# Side-chain replacements in a minibinder for mycobacteriophage D29 Gp61

The target is Gp61 of mycobacteriophage D29.

Target sequence: MNRVAVIGNTNWQNKRKVQETLQMLKKKFGEELIVVGAGGNEGANSMVRKYALEFAIQYEEYNPSFSGYNMYSAMPESYYGKSYHFSQLHHRMKLIAERCDYMMILTNEMQLDPVLQTAWTKTKKLNKPVVILG

Starting binder: MTREELRKEFLKLFKRFKKKLKSKDSSGDPDSRKYKQFYDYLKEFVKGKKPSEMSDEQLLFFILYFDILREQ

Modelled complex:
């Protein structure tokens, strides 16, 4: 099996590029492809989930939900009704980097945002190929 | 493909990518800055630390990546 992480930022809007990227991955790796996604409801990560499932590509997802930090946190209830704590977002990216064989990062920005930078840095430290599309 | 053929194909595509980035950098194109971190990382591969150490699977992945860039 070949695990390709495909992740990106929340302001990504180019769905066609996500579709084309996943189709080329499927063509190259065939039935041995597993796409590893970061989850969420916006941008590149949401599109990756949508189109991986639409194209019948095997898909694994690492959400930042309910990490050990949240389980024992003394955070106010309003925190639990919001998005995730930054440490959880970064930790999820380290888990993805450890799980994948290769990583692709979708970004329109000139610099990686901090969460994507964590994924890049960890994947590079693990000596795994990581590339930027945008 | 043999390992040697994969290595040659990777180096050919990387050289093309490098030329494209140098041209964009000279014109002040934002894409040159966007890909700078990745180019510096990949340059370490090319300068003899990484291409001779890459597995066939890693070489194929980079070749696929360059094909994706060309199609887009």
């Amino acid at each position: 099996m070949n695990r390709v992480a495909v992740i990106g930022n929340t302001n990504w809007q180019n769905k066609r590029k996500v579709q084309e990227t996943l189709q080329m991955l499927k063509k190259k790796f065939g039935e041995e492809l597993i796409v590893v996604g970061a989850g969420g409801n916006e941008g590149a990560n949401s599109m990756v989930r949508k189109y991986a499932l639409e194209f019948a590509i095997q898909y694994e997802e690492y959400n930042p939900s309910f990490s050990g930090y949240n389980m024992y946190s003394a955070m106010p209830e309003s925190y639990y009704g919001k998005s995730y704590h930054f440490s959880q977002l970064h930790h999820r990216m380290k888990l993805i980097a450890e799980r994948c064989d290769y990583m692709m990062i979708l970004t329109n920005e000139m610099q990686l945002d901090p969460v994507l930078q964590t994924a890049w840095t960890k994947t590079k430290k693990l000596n795994k190929p990581v590339v930027i599309l945008g | 493909m043999t390992r040697e053929e994969l290595r040659k194909e990777f180096l050919k595509l990387f050289k093309r990518f490098k030329k494209k980035l140098k041209s964009k950098d000279s014109s002040g194109d934002p894409d040159s800055r966007k890909y700078k971190q990745f180019y510096d990382y990949l340059k370490e591969f090319v300068k003899g630390k990484k291409p001779s150490e890459m597995s066939d699977e890693q070489l194929l992945f980079f070749i696929l990546y360059f094909d994706i860039l060309r199609e887009q």

All structures and binding effects described here were computed, and none were measured.

## Helix 3 and its neighbors

Design 1 changed the starting binder, the initial template, by Y to R at position 35, E to K at 57, L to F at 64 and L to V at 69. On the target, Y35 had touched I132 and hydrogen-bonded to the G134 backbone, E57 had grazed Y102, L64 had met M24 and K28, and L69 had met L133. With these replacements in place, predicted binding fell sharply. No reliable pose emerged, leaving the cause open.

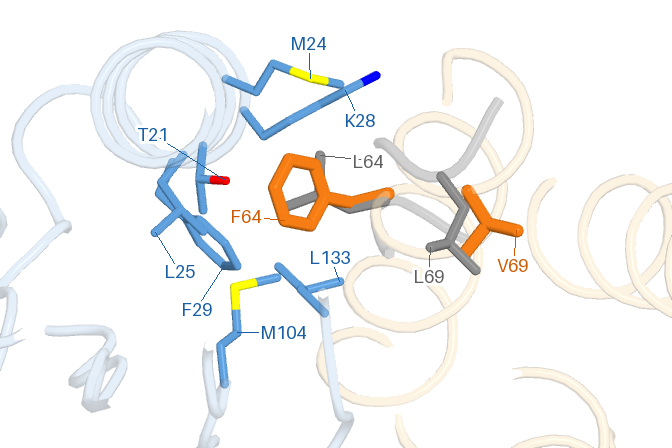
L to F at 64 and L to V at 69 near target M24, K28 and L133, with old side chains gray, new ones orange and target residues blue. The close-ups each come from a single predicted structure, whose polar contacts are dashed; a bond that most other predictions lack is treated as absent in the text.

Design 2 combined E to Y at position 57, Q to N at 58, D to I at 67 and I to L at 68. Q58 had hydrogen-bonded to the target's N127 backbone, D67 had brushed M24, and I68 had rested against M24, M104 and L133. Compared with the template, this binder showed a large predicted loss of affinity. Its placement was uncertain, though the shorter asparagine may not have reached N127.

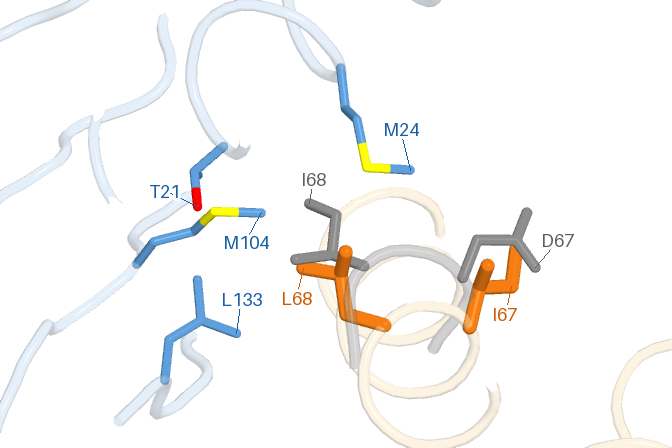
I to L at 68 and D to I at 67, overlaid on the template's pose near target M24, M104 and L133.

Design 3 made F to S at position 45, F to Y at 62 and Y to F at 65. F45 had skimmed the target's N127, F62 had covered P129 and V131, and Y65 had lain along V131 to L133, hydrogen-bonding to the I132 backbone. The modelled interaction benefited, and this became the template.

S45 now touched the target's W120, Y62 kept the old ring's partners, and F65 retained V131 and L133 without the hydrogen bond. The binder's F38 gained target T107 and G134, and Y41 gained L112, while Y35 and Q37 lost contacts. Helix 2 may have settled better with less bulk at 45, but no replacement was tested alone.

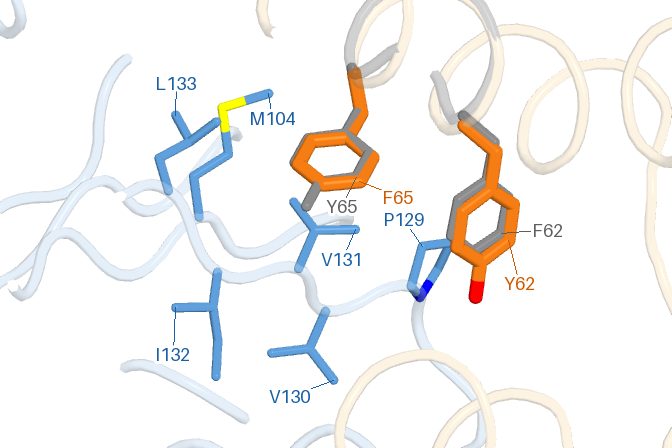
Y to F at 65 and F to Y at 62 beside target P129, V131 and L133.

## The two helices and the flanking loops

Design 4 carried K to T at position 34, Y to F at 41, Y to F at 62 and Q to N at 72. K34 had grazed the target's N108 to M110, Y62 had covered P129 and V131, and Q72 had touched K17. Y41 had sat against target L112, W120 and I132, hydrogen-bonding to Q117. Under these replacements, computed affinity dropped steeply. There was no dependable pose to show whether either missing tyrosine hydroxyl mattered.

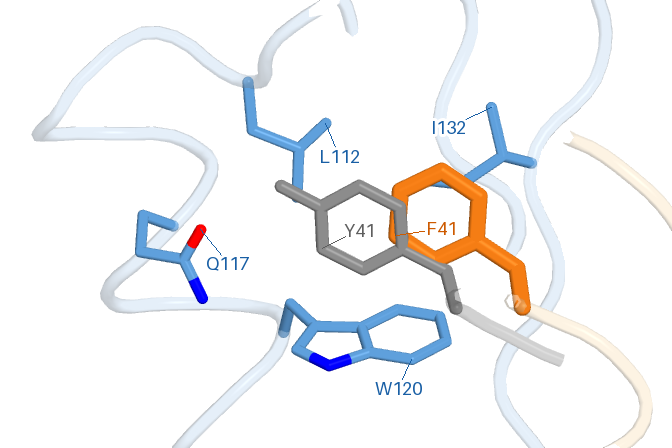
Y to F at 41 among target L112, Q117, W120 and I132.

Design 5 used K to T at position 34, K to Q at 49, Q to M at 58 and Q to N at 72. K49 and Q58 had both contacted the target's N127, the latter through its backbone. With this set in place, predicted binding weakened greatly.

M58 still touched target P129, but its side chain could not make the hydrogen bond, and Q49 only brushed N127. T34 grazed M110 and N72 kept K17. The binder's Y41 lost its bond to Q117, while E44 and S45 gained hydrogen bonds. A looser hold around target N127 may have contributed.

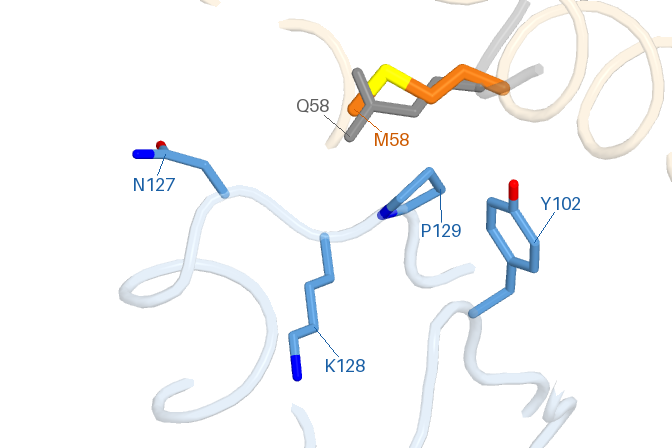
Q to M at 58 near target N127 and P129.

Design 6 introduced E to F at position 44, S to Q at 45, F to M at 61 and Q to L at 72. E44 and S45 had touched the target's W120, E44 also K124, and F61 had nestled among Y102, M104, P129 and V131. Relative to the template, predicted affinity was far lower. No pose was trustworthy, but flexible methionine may fill that hydrophobic site less well than a ring.

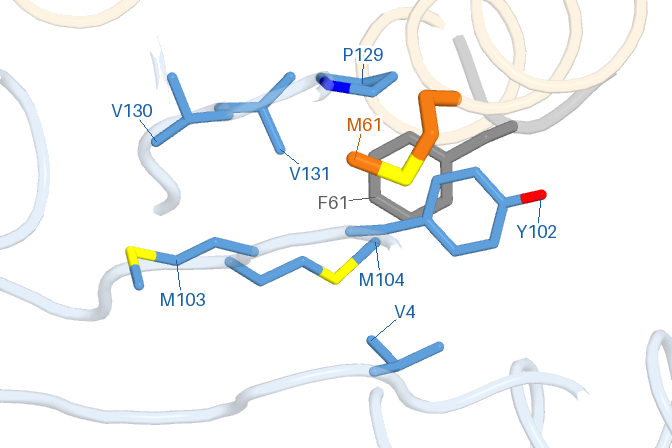
F to M at 61, overlaid on the template's pose near target Y102, P129 and V131.

## Helix 2 around target W120 and I132

Design 7 made Y to L at position 41, L to Y at 42, E to T at 44 and E to N at 57. Y41 and E44 had shared the target's W120, while L42 had only skimmed V131. The computed interaction suffered badly, with no settled pose. Losing both the ring and the long acidic side chain could have weakened packing around target W120 and K124.

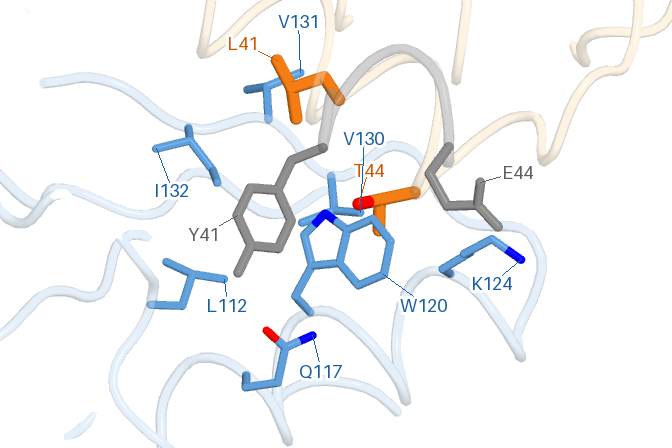
Y to L at 41 and E to T at 44, overlaid on the template's pose near target W120 and K124.

Design 8 joined F to Y at position 38, Y to F at 41, Q to K at 58 and Q to N at 72. F38 had lain against the target's T107, I132 and G134, sharing I132 with Y41. Under these changes, predicted affinity went far down. The pose was unresolved, though burying a new hydroxyl at 38 could be costly.

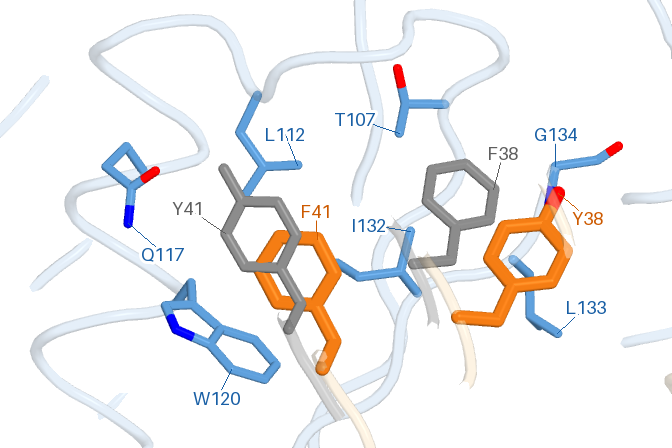
F to Y at 38 and Y to F at 41 near target T107, W120 and I132.

Design 9 had F to T at position 38, Q to K at 58, Y to V at 62 and Q to Y at 72. The rings at 38 and 62 had covered the target's I132 and V131, respectively. With these in place, modelled binding fell heavily and no clear pose remained. The smaller side chains probably covered less of that hydrophobic strand.

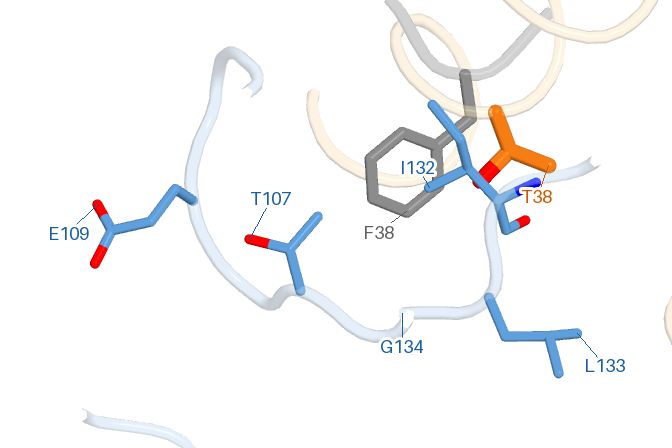
F to T at 38, overlaid on the template's pose near target T107, I132 and G134.

Design 10 combined Y to L at position 41, Q to E at 58, L to F at 60 and L to V at 64. Y41 and Q58 had supplied hydrogen bonds, L60 had grazed the target's K28, and L64 had contacted L25, K28 and F29. Against the template, this binder showed a predicted loss of affinity.

L41 kept target W120 and I132 but lost L112 and Q117, and E58 lost the N127 bond. F60 and V64 both met target K28 and F29. The losses apparently outweighed the gains, which included a salt bridge from the binder's D67 to target K28.

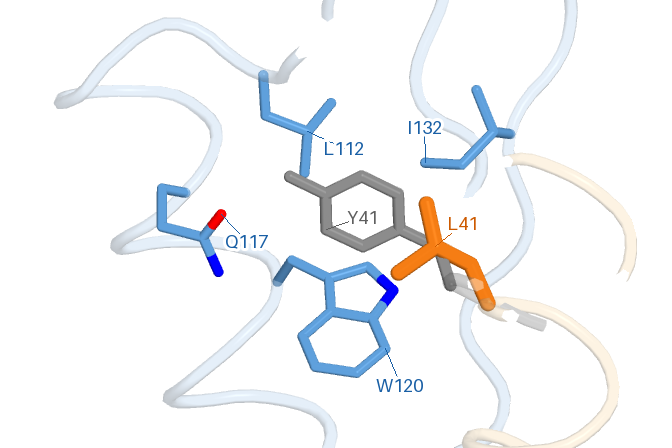
Y to L at 41 beside target L112, Q117, W120 and I132.

## Helix 3 between the target's strands and helix

Design 11 carried F to I at position 38, K to E at 49, E to D at 57 and I to Y at 68. F38 had touched the target's I132, K49 its N127, and I68 its M24, M104 and L133. The predicted interaction suffered severely. Without a credible pose, crowding by tyrosine at 68 was only one possible cause.

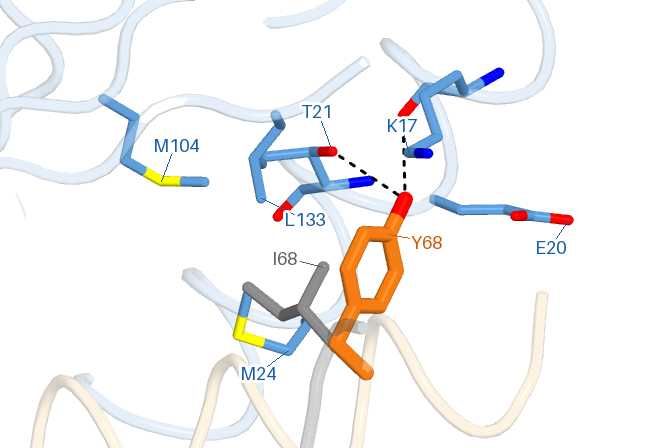
I to Y at 68 near target M24, M104 and L133.

Design 12 made R to Q at position 33, Q to Y at 58, F to T at 61 and F to M at 65. R33 had touched the target's M110, and both phenylalanines had pressed against V131. Under these replacements, computed affinity plunged and the pose became unreliable. Removing both rings plausibly left a gap in the hydrophobic center.

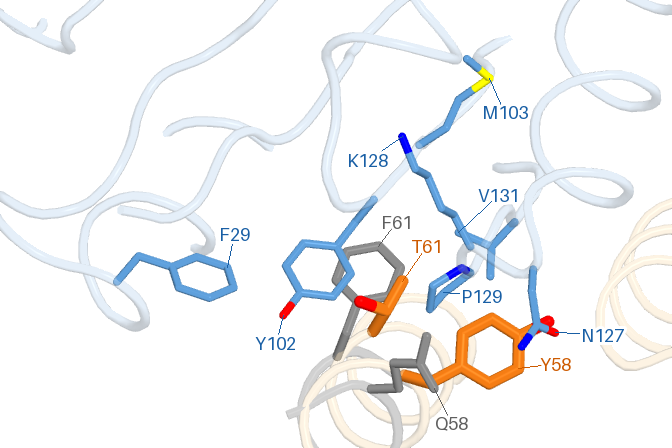
F to T at 61 and Q to Y at 58, overlaid on the template's pose near target Y102, P129 and V131.

Design 13 used Q to H at position 37, E to D at 44, F to L at 65 and D to V at 67. Q37 and D67 had brushed the target's M110 and M24, respectively, E44 had met W120 and K124, and F65 had covered V131 and L133. With these in place, predicted binding fell a long way. No firm pose emerged, though the shorter side chains at 44 and 65 may have packed less fully.

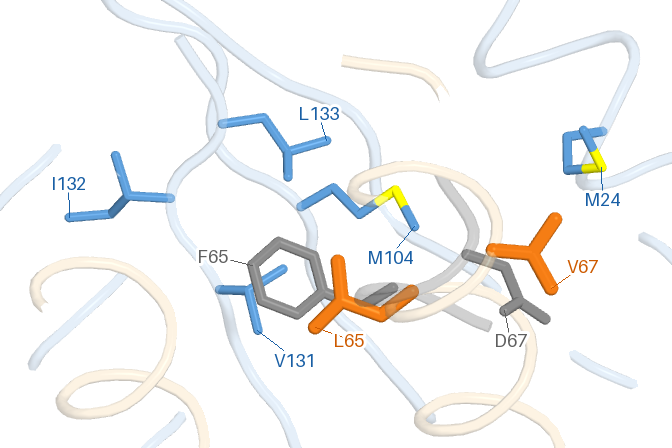
F to L at 65 and D to V at 67 near target M24, V131 and L133.

Design 14 introduced E to S at position 53, E to I at 57 and F to R at 61. E53 had made no lasting contact, whereas E57 and F61 had shared the target's Y102. Compared with the template, predicted affinity was much weaker. The pose was uncertain, but a charge in F61's hydrophobic site was a likely liability.

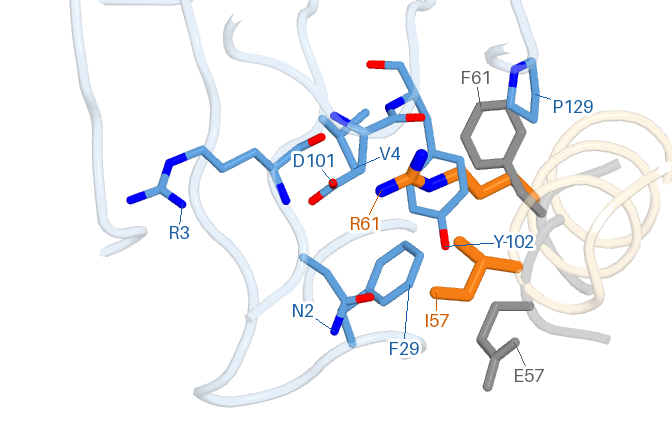
F to R at 61 and E to I at 57, overlaid on the template's pose near target V4, Y102 and P129.

Design 15 had L to I at position 42, S to K at 45, L to Y at 64 and E to Y at 71. L42 had skimmed the target's V131, S45 had met W120, L64 had contacted L25, K28 and F29, and E71 had touched M24. The modelled interaction suffered greatly, without a convincing pose. Added bulk at 45 or 64 may have kept the surfaces apart.

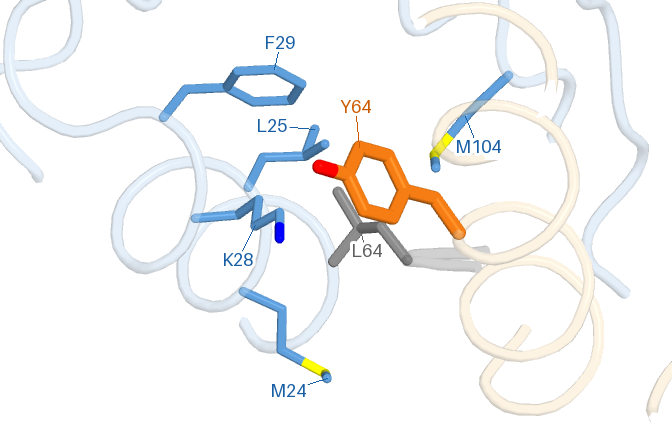
L to Y at 64, overlaid on the template's pose near target L25, K28 and F29.

Design 16 combined E to Y at position 57, Q to R at 58, F to R at 61 and I to A at 68. Q58 and F61 had shared the target's P129, and I68 had reached M24, M104 and L133. Under this set, predicted affinity dropped sharply. The pose was undetermined, but buried charge and lost nonpolar packing were both plausible causes.

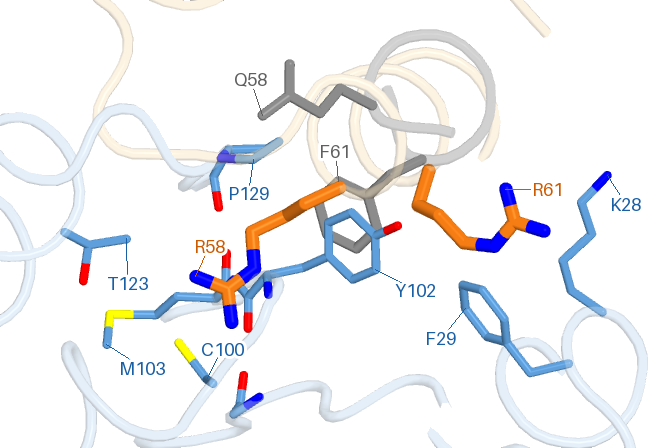
F to R at 61 and Q to R at 58, overlaid on the template's pose near target Y102 and P129.

Design 17 made Q to R at position 37, E to P at 57, L to V at 64 and I to V at 68. Q37 had grazed the target's M110 and E57 its Y102, while L64 and I68 had faced the helix carrying M24 and K28. With these in place, predicted binding rose greatly, and this became the template.

R37 hydrogen-bonded to the backbone of target T107 and E109, and P57 settled against N2 and Y102. V64 met target M24, L25, K28 and M104, while V68 met T21, M24 and L133 and formed a backbone hydrogen bond with K17. The binder's S45 and Q58 gained hydrogen bonds to target V130 and Y102, respectively, although Y41 lost its bond to Q117.

Arginine's reach suits backbone carbonyls, proline is often tolerated near the start of a helix, and the smaller valines may have let helix 3 sit closer. None could be credited alone, and V64 had also appeared in design 10, which was predicted to bind worse.

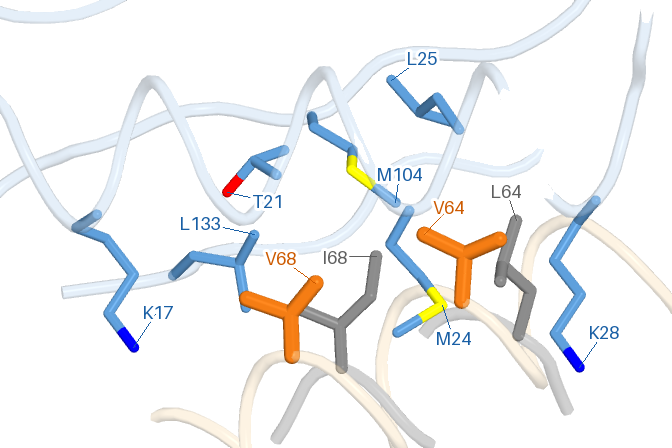
L to V at 64 and I to V at 68 against target T21, M24, K28, M104 and L133.

## What the target favors

Design 17, which retained the replacements from design 3, was the best overall. Its modelled interface was confident, and its predicted binding far exceeded the starting binder's.

Final binder: MTREELRKEFLKLFKRFKKKLKSKDSSGDPDSRKYKRFYDYLKESVKGKKPSEMSDPQLLFYIVFFDVLREQ

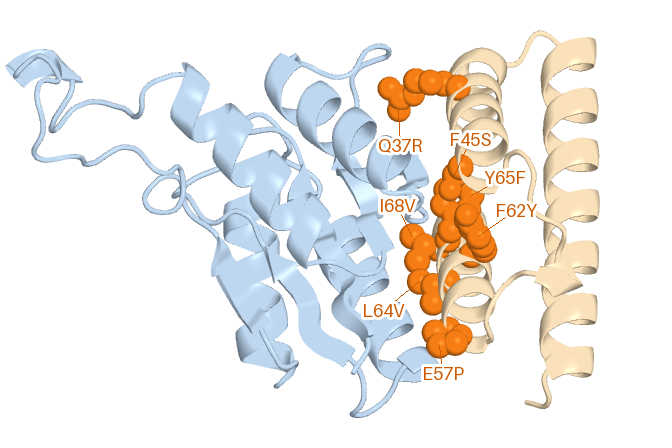
The final complex, with the target pale blue, the binder pale orange and side chains differing from the start as orange spheres.

The predictions favored aromatic binder residues at 38, 41, 61, 62 and 65, covering the target's P129 to L133 stretch and nearby Y102, M104 and W120. Beside them, compact hydrophobic side chains at 64 and 68 suited the target's surface around M24.

At the edges, the favored binder had arginine at 37 reaching the target's backbone, glutamate at 44 near K124, a small serine at 45, proline at 57, glutamine at 58 against Y102 and P129, and aspartate at 67 paired with K28.

The predictions argued against removing the rings, placing charge at 61, adding bulk at 45, 64 or 68, and replacing Q58 or Q72. Because every design changed several positions at once, the evidence supported these combinations more firmly than any single choice.